Designing a nanobody against a Bacillota nucleotidyltransferase

Target sequence: MNFGLPEHILQAILKELKKRENITRAVIFGSRAANNYQYNSDIDLAVYCEGKLPSGLWVDLDEAAGIYKVDLVDMDSHLDEKLRRRIEEQGVEIYRRR

Starting nanobody: QVQLVESGGGLVQPGGSLRLSCAASGFTFIILAMAWFRQAPGKEREGVSWLDTIDDETTYVDSVKDRFTISRHNANNTVYLQMNMLKPEDTAIYYCAADTGYPTDRGSDNFDYWGQGTQVTVSS

Computed backbone of the complex, before any changes:
């Protein structure tokens, strides 16, 4: 499964996630998770953290994604309830720390 | 349905070669590691080779180093085990396994998805 992304882009995103030991889970949601994307659709990425969102994560993900835009959601922040429910029900997990 | 299917086993003479394939299908989440395990009659299942799909790093148990090579084909979601210089001690059922959590670990307890196995027999 690659969400319509080149494998090297998905690998680059995963490499950034694993560098941050406090990220426990990451989920792709939105059009790419629903298989309803355009070639230039954003990568909607939700992350779960122990503690605060790691500094610099947004910039590093933006660089890792190359031409693709990353919309980053911090699941441990104050979040609209409808969005939280959508992510939790329809998102596809791409990363889980044991 | 999530499925791992092994193929390529068979009977080969000592010193021969075989290439095992493992095709993964039906996964709705990312596979972070693929591995080969084997089980000889009357023995416990043991790890043989591991592939981390994030970094493409490979690891081998000492008894197969320089003889076996794990690899994958990015487009086909398929992992391979090239087995060269086969010995009678390599006779076993070989299983493909997949792990979806990080960090990846060599222990069988971390692999939640398993194939049915393919028999490799090395005998003259």
């Amino acid at each position: 499964m690659n969400f319509g992304l080149p494998e090297h882009i998905l690998q680059a995103i995963l490499k950034e996630l694993k560098k941050r030991e406090n990220i426990t889970r990451a989920v792709i949601f939105g059009s790419r998770a629903a298989n309803n994307y355009q070639y230039n659709s954003d990568i909607d990425l939700a992350v779960y953290c122990e503690g605060k969102l790691p500094s610099g994560l947004w910039v590093d993900l933006d660089e890792a994604a190359g031409i693709y835009k990353v919309d980053l959601v911090d699941m441990d922040s104050h979040l609209d309830e409808k969005l939280r429910r959508r992510i939790e029900e329809q998102g596809v997990e791409i990363y889980r720390r044991r | 349905q999530v499925q791992l299917v092994e193929s390529g086993g068979g009977l080969v003479q000592p010193g021969g070669s075989l290439r095992l394939s493992c095709a993964a299908s039906g996964f709705t989440f990312i596979i972070l590691a693929m591995a080969w395990f084997r089980q000889a009659p009357g023995k416990e299942r043991e790890g043989v080779s591991w592939l981390d799909t994030i970094d493409d790093e490979t690891t081998y148990v000492d008894s197969v180093k320089d003889r076996f090579t794990i690899s994958r084909h990015n487009a086909n979601n398929t992992v391979y085990l090239q087995m060269n210089m086969l010995k009678p001690e390599d006779t076993a059922i070989y299983y493909c396994a997949a792990d979806t959590g990080y960090p990846t670990d060599r222990g069988s307890d971390n692999f939640d998805y398993w194939g049915q196995g393919t028999q490799v027999t090395v005998s003259s």

The target site combines a helical face (E7, Q11, L14, K15, K18), a strand from V92 to R96, and loop residues M1, F3, R97 and R98. Numbering is sequential along each chain, not an antibody scheme, and all mutations are in the binder. Every structure and binding verdict here is computed rather than measured. Each variant is built on and compared with the best design so far, initially the starting nanobody.

1. Is predicted binding impaired by I30L, D55S and T100E? Result: Yes, severely. Binder I30 originally rests against target F3 and I94, D55 forms a salt bridge with target K18, and T100 grazes target R96. Serine gives up the bridging charge, a plausible cost, but the variant cannot be placed reliably, so its contacts are unknown.

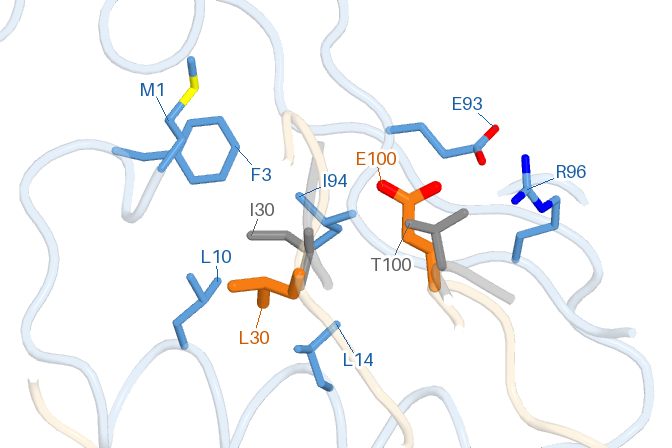
I30L and T100E near target F3, I94 and R96, with old side chains gray, new ones orange and target residues blue. Here and below, any dashes link polar atoms that lie close in one sampled model; only those that persist from model to model count as bonds in the text.

2. In the computational model, do I54F and D55W tighten or loosen the complex? Result: They loosen it greatly. In CDR2, I54 nestles against target L14, K15 and K18, beside the D55 salt bridge. No dependable pose emerges; the aromatic rings may crowd the helix, and tryptophan cannot replace the negative charge.

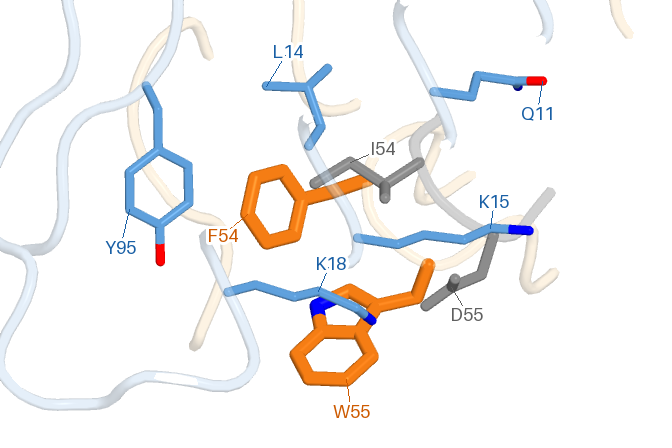
I54F and D55W, overlaid on the earlier pose, near target L14, K15 and K18.

3. Are D56Y and Y102F predicted to leave the target bound more firmly? Result: No, far less firmly. Binder D56 only brushes target Q11, whereas Y102 lies against target K18, Y95 and R97 and hydrogen-bonds backbone to backbone with R96 and R98. Either the missing hydroxyl at 102 or the bulk at 56 could matter, but the new geometry is uncertain.

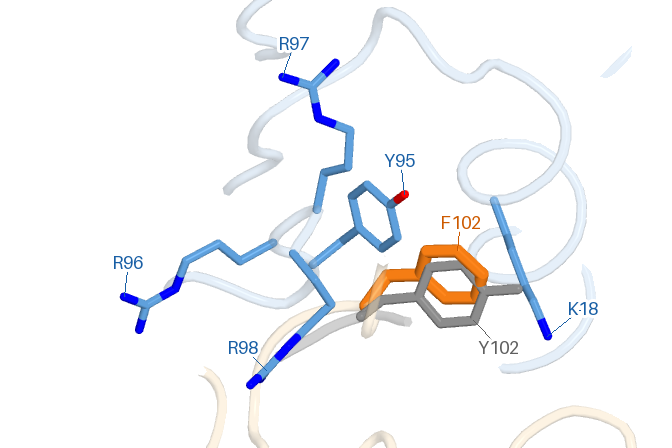
Y102F with target K18 and Y95 through R98.

4. What's the computed verdict on F29W, I30L and L32I? Result: Unfavourable, with much weaker binding. Flanking I30 in CDR1, F29 lightly touches target M1 and E93, and L32 skims target L14 and I94. The replacements remain hydrophobic yet yield no trustworthy pose, suggesting that shape matters here.

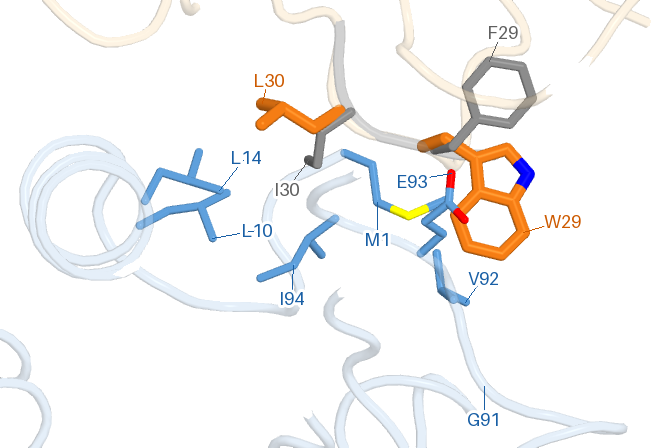
I30L and F29W, overlaid on the earlier pose, near target M1, E93 and I94.

5. Is modelled binding impaired by L32F and N110F? Result: Yes, badly. Binder L32 sits at the edge of target L14 and I94, while N110 in CDR3 leans on target R98. Phenylalanine may be too large at either position, though no reliable structure is available to show it.

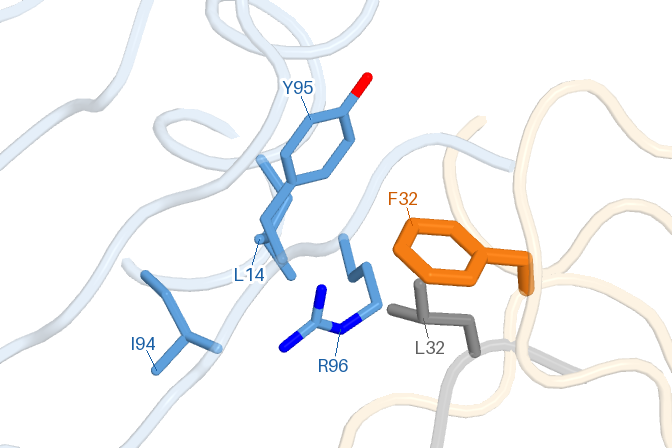
L32F with target L14, I94, Y95 and R96.

6. Do I30V, I54R and Y102N tighten or loosen the modelled complex? Result: They loosen it sharply. All three original side chains provide packing, and the variant has no convincing placement. Arginine at 54 would bring positive charge beside target K15 and K18, while asparagine at 102 removes the ring that meets target Y95. Valine's own effect cannot be separated out.

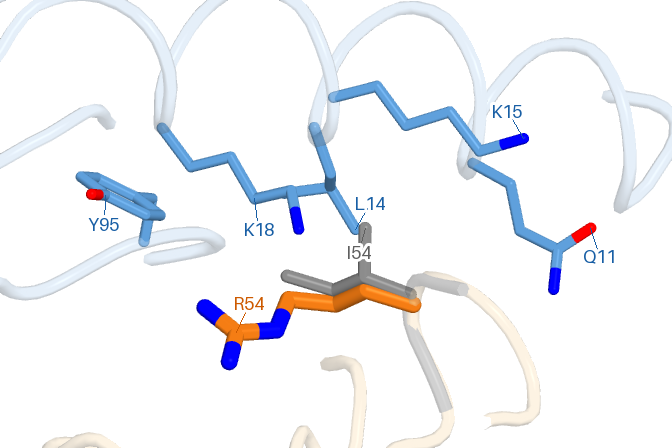
I54R, overlaid on the earlier pose, near target L14, K15 and K18.

7. Should we expect a firmer hold on the target with I54L, Y102D and P103R? Result: No, a far weaker one is predicted. Binder P103 originally makes a backbone hydrogen bond to target R98, which an arginine might repel. Reshaping 54 and losing the ring at 102 could also disturb packing around target K18, but the new contacts are unresolved.

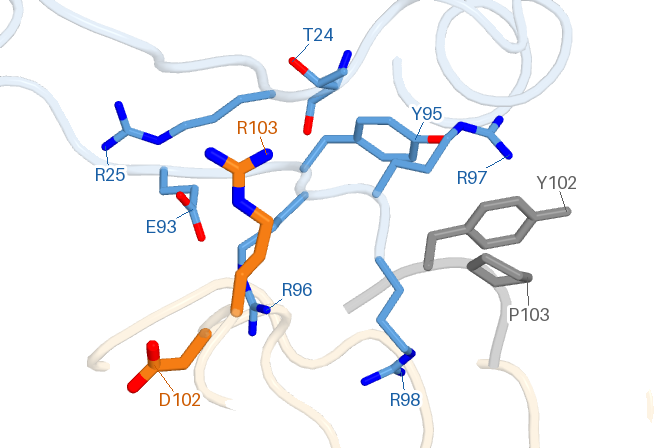
Y102D and P103R, overlaid on the earlier pose, near target Y95 through R98.

8. What's the verdict on I54F with Y102G? Result: Unfavourable, with much weaker predicted binding. Both original residues touch target K18, whose long hydrocarbon stem suits nonpolar neighbours. Enlarging one side chain and deleting the other probably spoils that fit, and no credible pose remains.

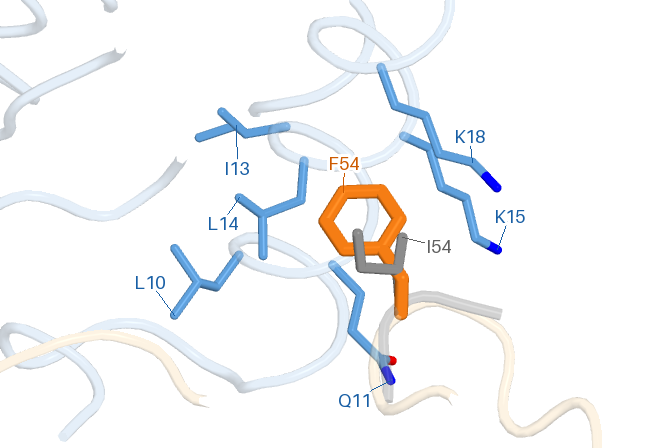
I54F, overlaid on the earlier pose, near target L14, K15 and K18.

9. Is predicted binding impaired by Y102D and N110W? Result: Yes, heavily. Binder Y102 and N110 both lie along the target's arginine-rich end. Aspartate might seem a good match there, but charge apparently cannot replace the ring's packing, or tryptophan fits poorly beside target R98. The pose is too uncertain to decide.

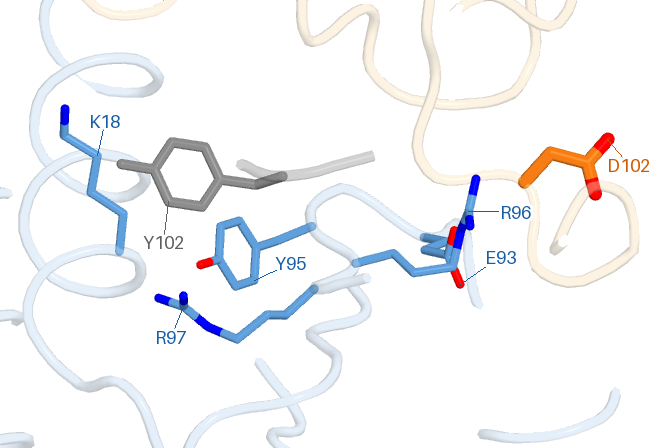
Y102D, overlaid on the earlier pose, near target K18, Y95 and R97.

10. In the model, do G101M and P103E tighten or loosen the complex? Result: Neither; it is about unchanged. Both positions lose backbone hydrogen bonds to target R98, but M101 settles against target R96, and E103 contacts R98 and forms a salt bridge with it. Binder F29 gains packing with target E93 and binder D52 bridges to target K18, while binder I30 leaves target F3. The trades seem to cancel, and the mutations are not kept.

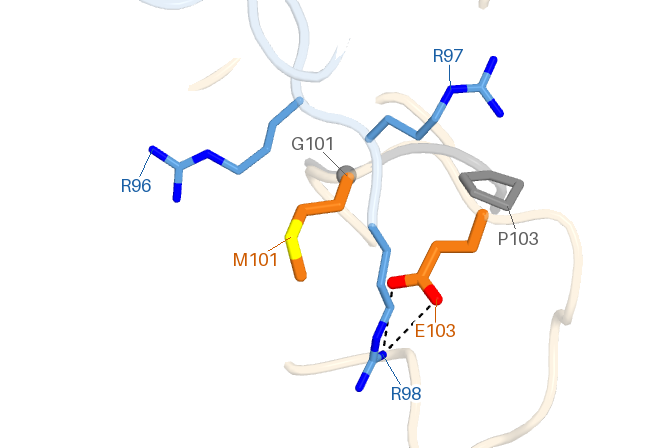
G101M and P103E with target R96, R97 and R98.

11. Do D56Y and G101N leave the target bound more firmly in the model? Result: No, far less firmly. Binder G101 originally bonds through its backbone to target R98, and the variant has no clear placement. Since methionine is tolerated at 101 in variant 10, size alone is an unlikely explanation. Suspicion also falls on D56Y, near target Q11 and shared with variant 3.

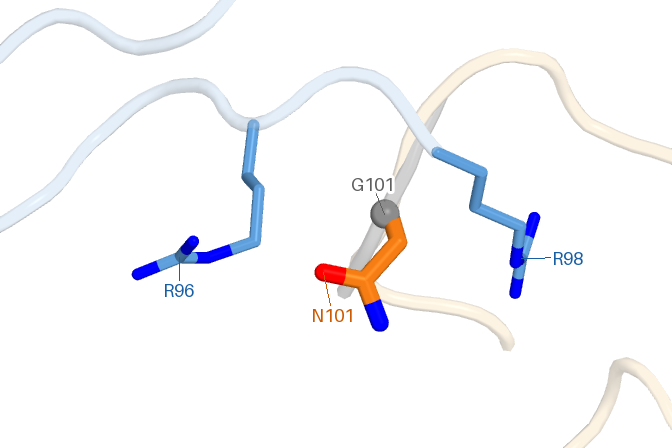
G101N with target R96 and R98.

12. What's the computed verdict on F27Y and T104D? Result: Unfavourable, with far weaker binding. Binder F27 hardly reaches target M1, and T104 has no lasting target contact. The variant cannot be positioned with confidence, and these sparse contacts do not explain why.

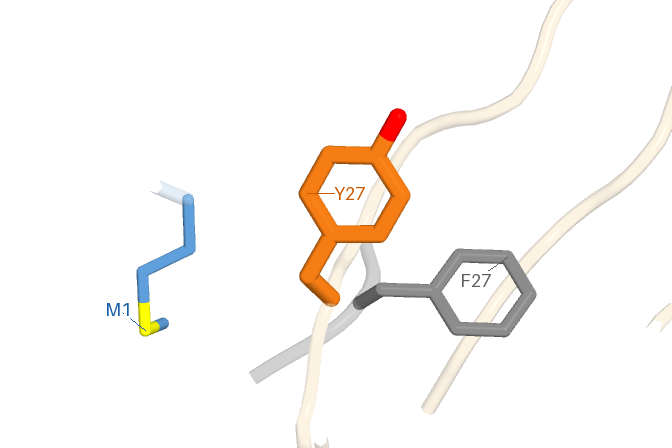
F27Y, overlaid on the earlier pose, near target M1.

13. Is predicted binding impaired by T100N and D105S? Result: Not at all; it's enhanced. Where binder T100 grazes target R96, N100 hydrogen-bonds to target E93, a natural partner for an amide. Position 105 has no steady contact before or after. Binder I30 gains a backbone pairing with target E93, and binder L32 now rests on target Y95. Closer engagement of the strand probably explains the gain, and both mutations are carried forward.

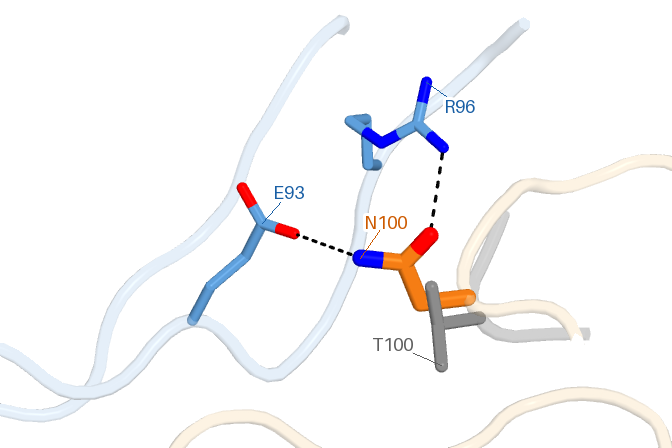
T100N with target E93 and R96.

14. Do I30V and G101A tighten or loosen the modelled complex? Result: They tighten it. Binder V30 gives up isoleucine's contact with target L10 but retains target F3, I94 and the backbone bond to E93. Binder A101 keeps its backbone bond to target R98 and adds packing against it. The extra methyl group may fill a small gap, though neither mutation is tested alone. Both are kept.

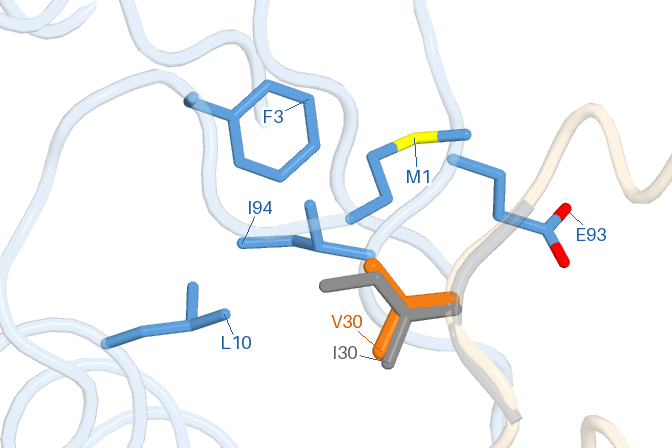
I30V with target F3, L10, E93 and I94.

15. Are D99S, T104V and N110G expected to leave the target bound more firmly? Result: Yes, more firmly in the model. Binder S99 replaces a salt bridge to target R98 with a hydrogen bond, and G110 exchanges packing for a backbone hydrogen bond to the same arginine. V104 loses threonine's faint touch there. Smaller residues at 99 and 110 may let R98 settle against CDR3. All three mutations join the best design so far.

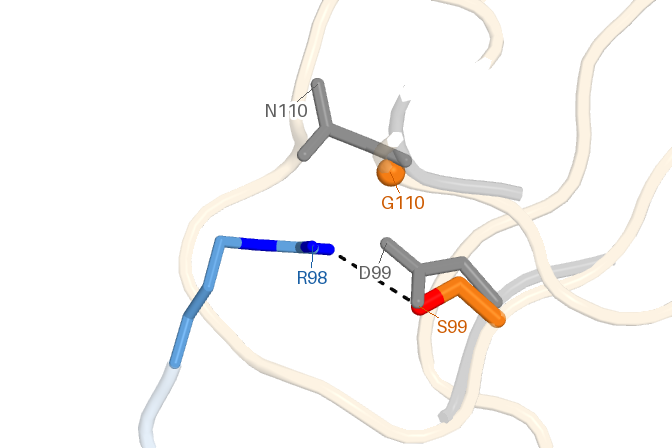
N110G and D99S with target R98.

16. What's the verdict on I54N, D55A and D112W? Result: Unfavourable, with much weaker predicted binding. Binder D112 has no stable target contact, but the other mutations remove the hydrophobic side chain beside target L14 and the charge paired with target K18. No reliable pose results, plausibly because CDR2 loses its grip on the helix.

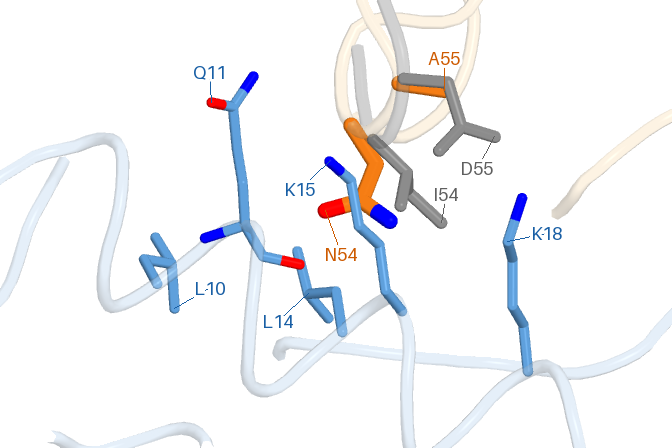
I54N and D55A, overlaid on the earlier pose, near target L14, K15 and K18.

17. Is predicted binding impaired by T53I and S105E? Result: No, it's roughly preserved. Binder position 53 keeps its hydrogen bond to target Q11, which uses the backbone and so needs no threonine. E105 turns a glancing touch on target R98 into packing, and binder P103 also packs there, without evident benefit. Neither mutation is kept.

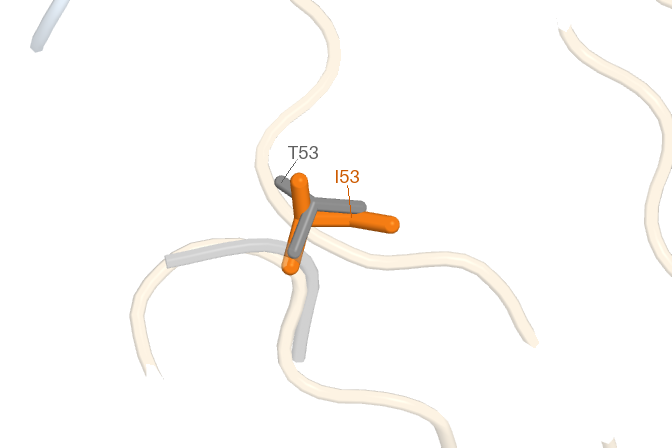
T53I, with no target residue close enough to be drawn.

18. In the model, do L32D and A101G tighten or loosen the complex? Result: They loosen it greatly. Binder D32 only skims target Y95 and its neighbours, and G101 loses alanine's packing and backbone bond with target R98. Binder V30 loses target F3 and its bond to E93, while binder D56 loses a hydrogen bond to target Q11. A charge in a largely nonpolar patch, a more flexible CDR3, or both may unsettle the wider interface.

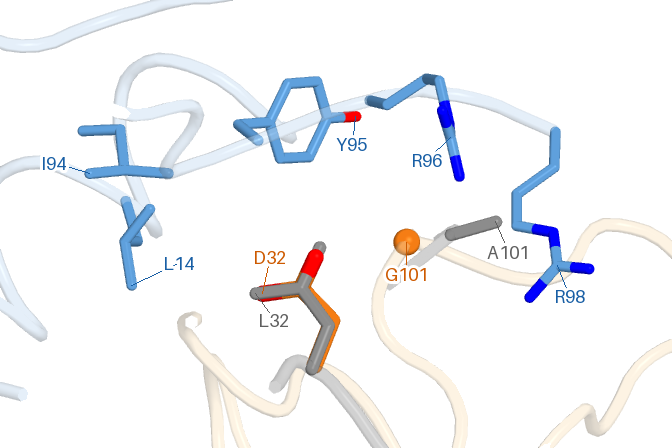
L32D and A101G with target L14, I94, Y95, R96 and R98.

19. Do F29L, D56I and P103N give a firmer predicted hold on the target? Result: No, a far weaker one. Packing from binder 29 to target E93, the hydrogen bond from 56 to target Q11 and the backbone bond from 103 to target R98 all fade to light touches. Binder R72 loses its salt bridge with target E7, and G110 its bond to target R98. New contacts from binder D52, I54 and A101 to target K18, Q11 and R96, respectively, evidently do not compensate.

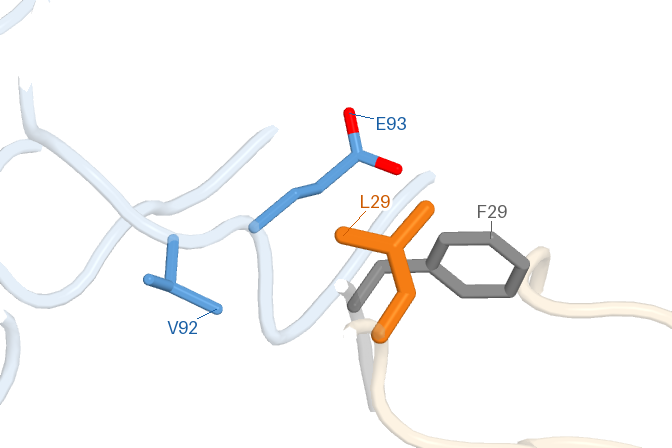
F29L with target V92 and E93.

The best design overall is variant 15, which carries I30V, D99S, T100N, G101A, T104V, D105S and N110G. It is predicted to bind far better than the starting nanobody, with a confidently modelled interface.

Final sequence: QVQLVESGGGLVQPGGSLRLSCAASGFTFVILAMAWFRQAPGKEREGVSWLDTIDDETTYVDSVKDRFTISRHNANNTVYLQMNMLKPEDTAIYYCAASNAYPVSRGSDGFDYWGQGTQVTVSS

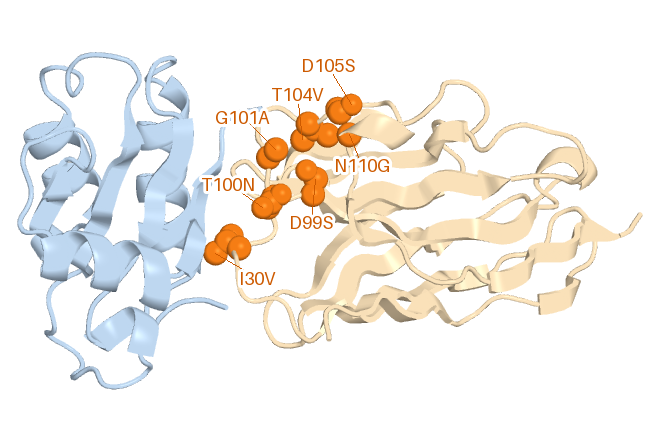
The final complex, with the target pale blue, the binder pale orange and side chains that differ from the start as orange spheres.

Because mutations always come in groups, preferences at single positions are inferences. Against the target helix, the predictions favour keeping hydrophobic binder I54, acidic D55 for target K18, hydrogen-bonding D56 for target Q11 and basic R72 for target E7. Along the strand, they favour nonpolar binder F29, V30 and L32, an amide at 100 for target E93, and Y102 with its ring packing and backbone pairing. Around target R98, they favour small binder residues, S99, A101 and G110, with hydrogen bonds supplied largely by backbone, including that of P103.

The predictions argue against replacing binder I54, D55, D56 or Y102, putting charge at 32, or adding aromatic bulk at 32 or 110. Extra contacts alone are not enough: the favoured designs engage the target's strand and R98 more closely while keeping their hold on the helix.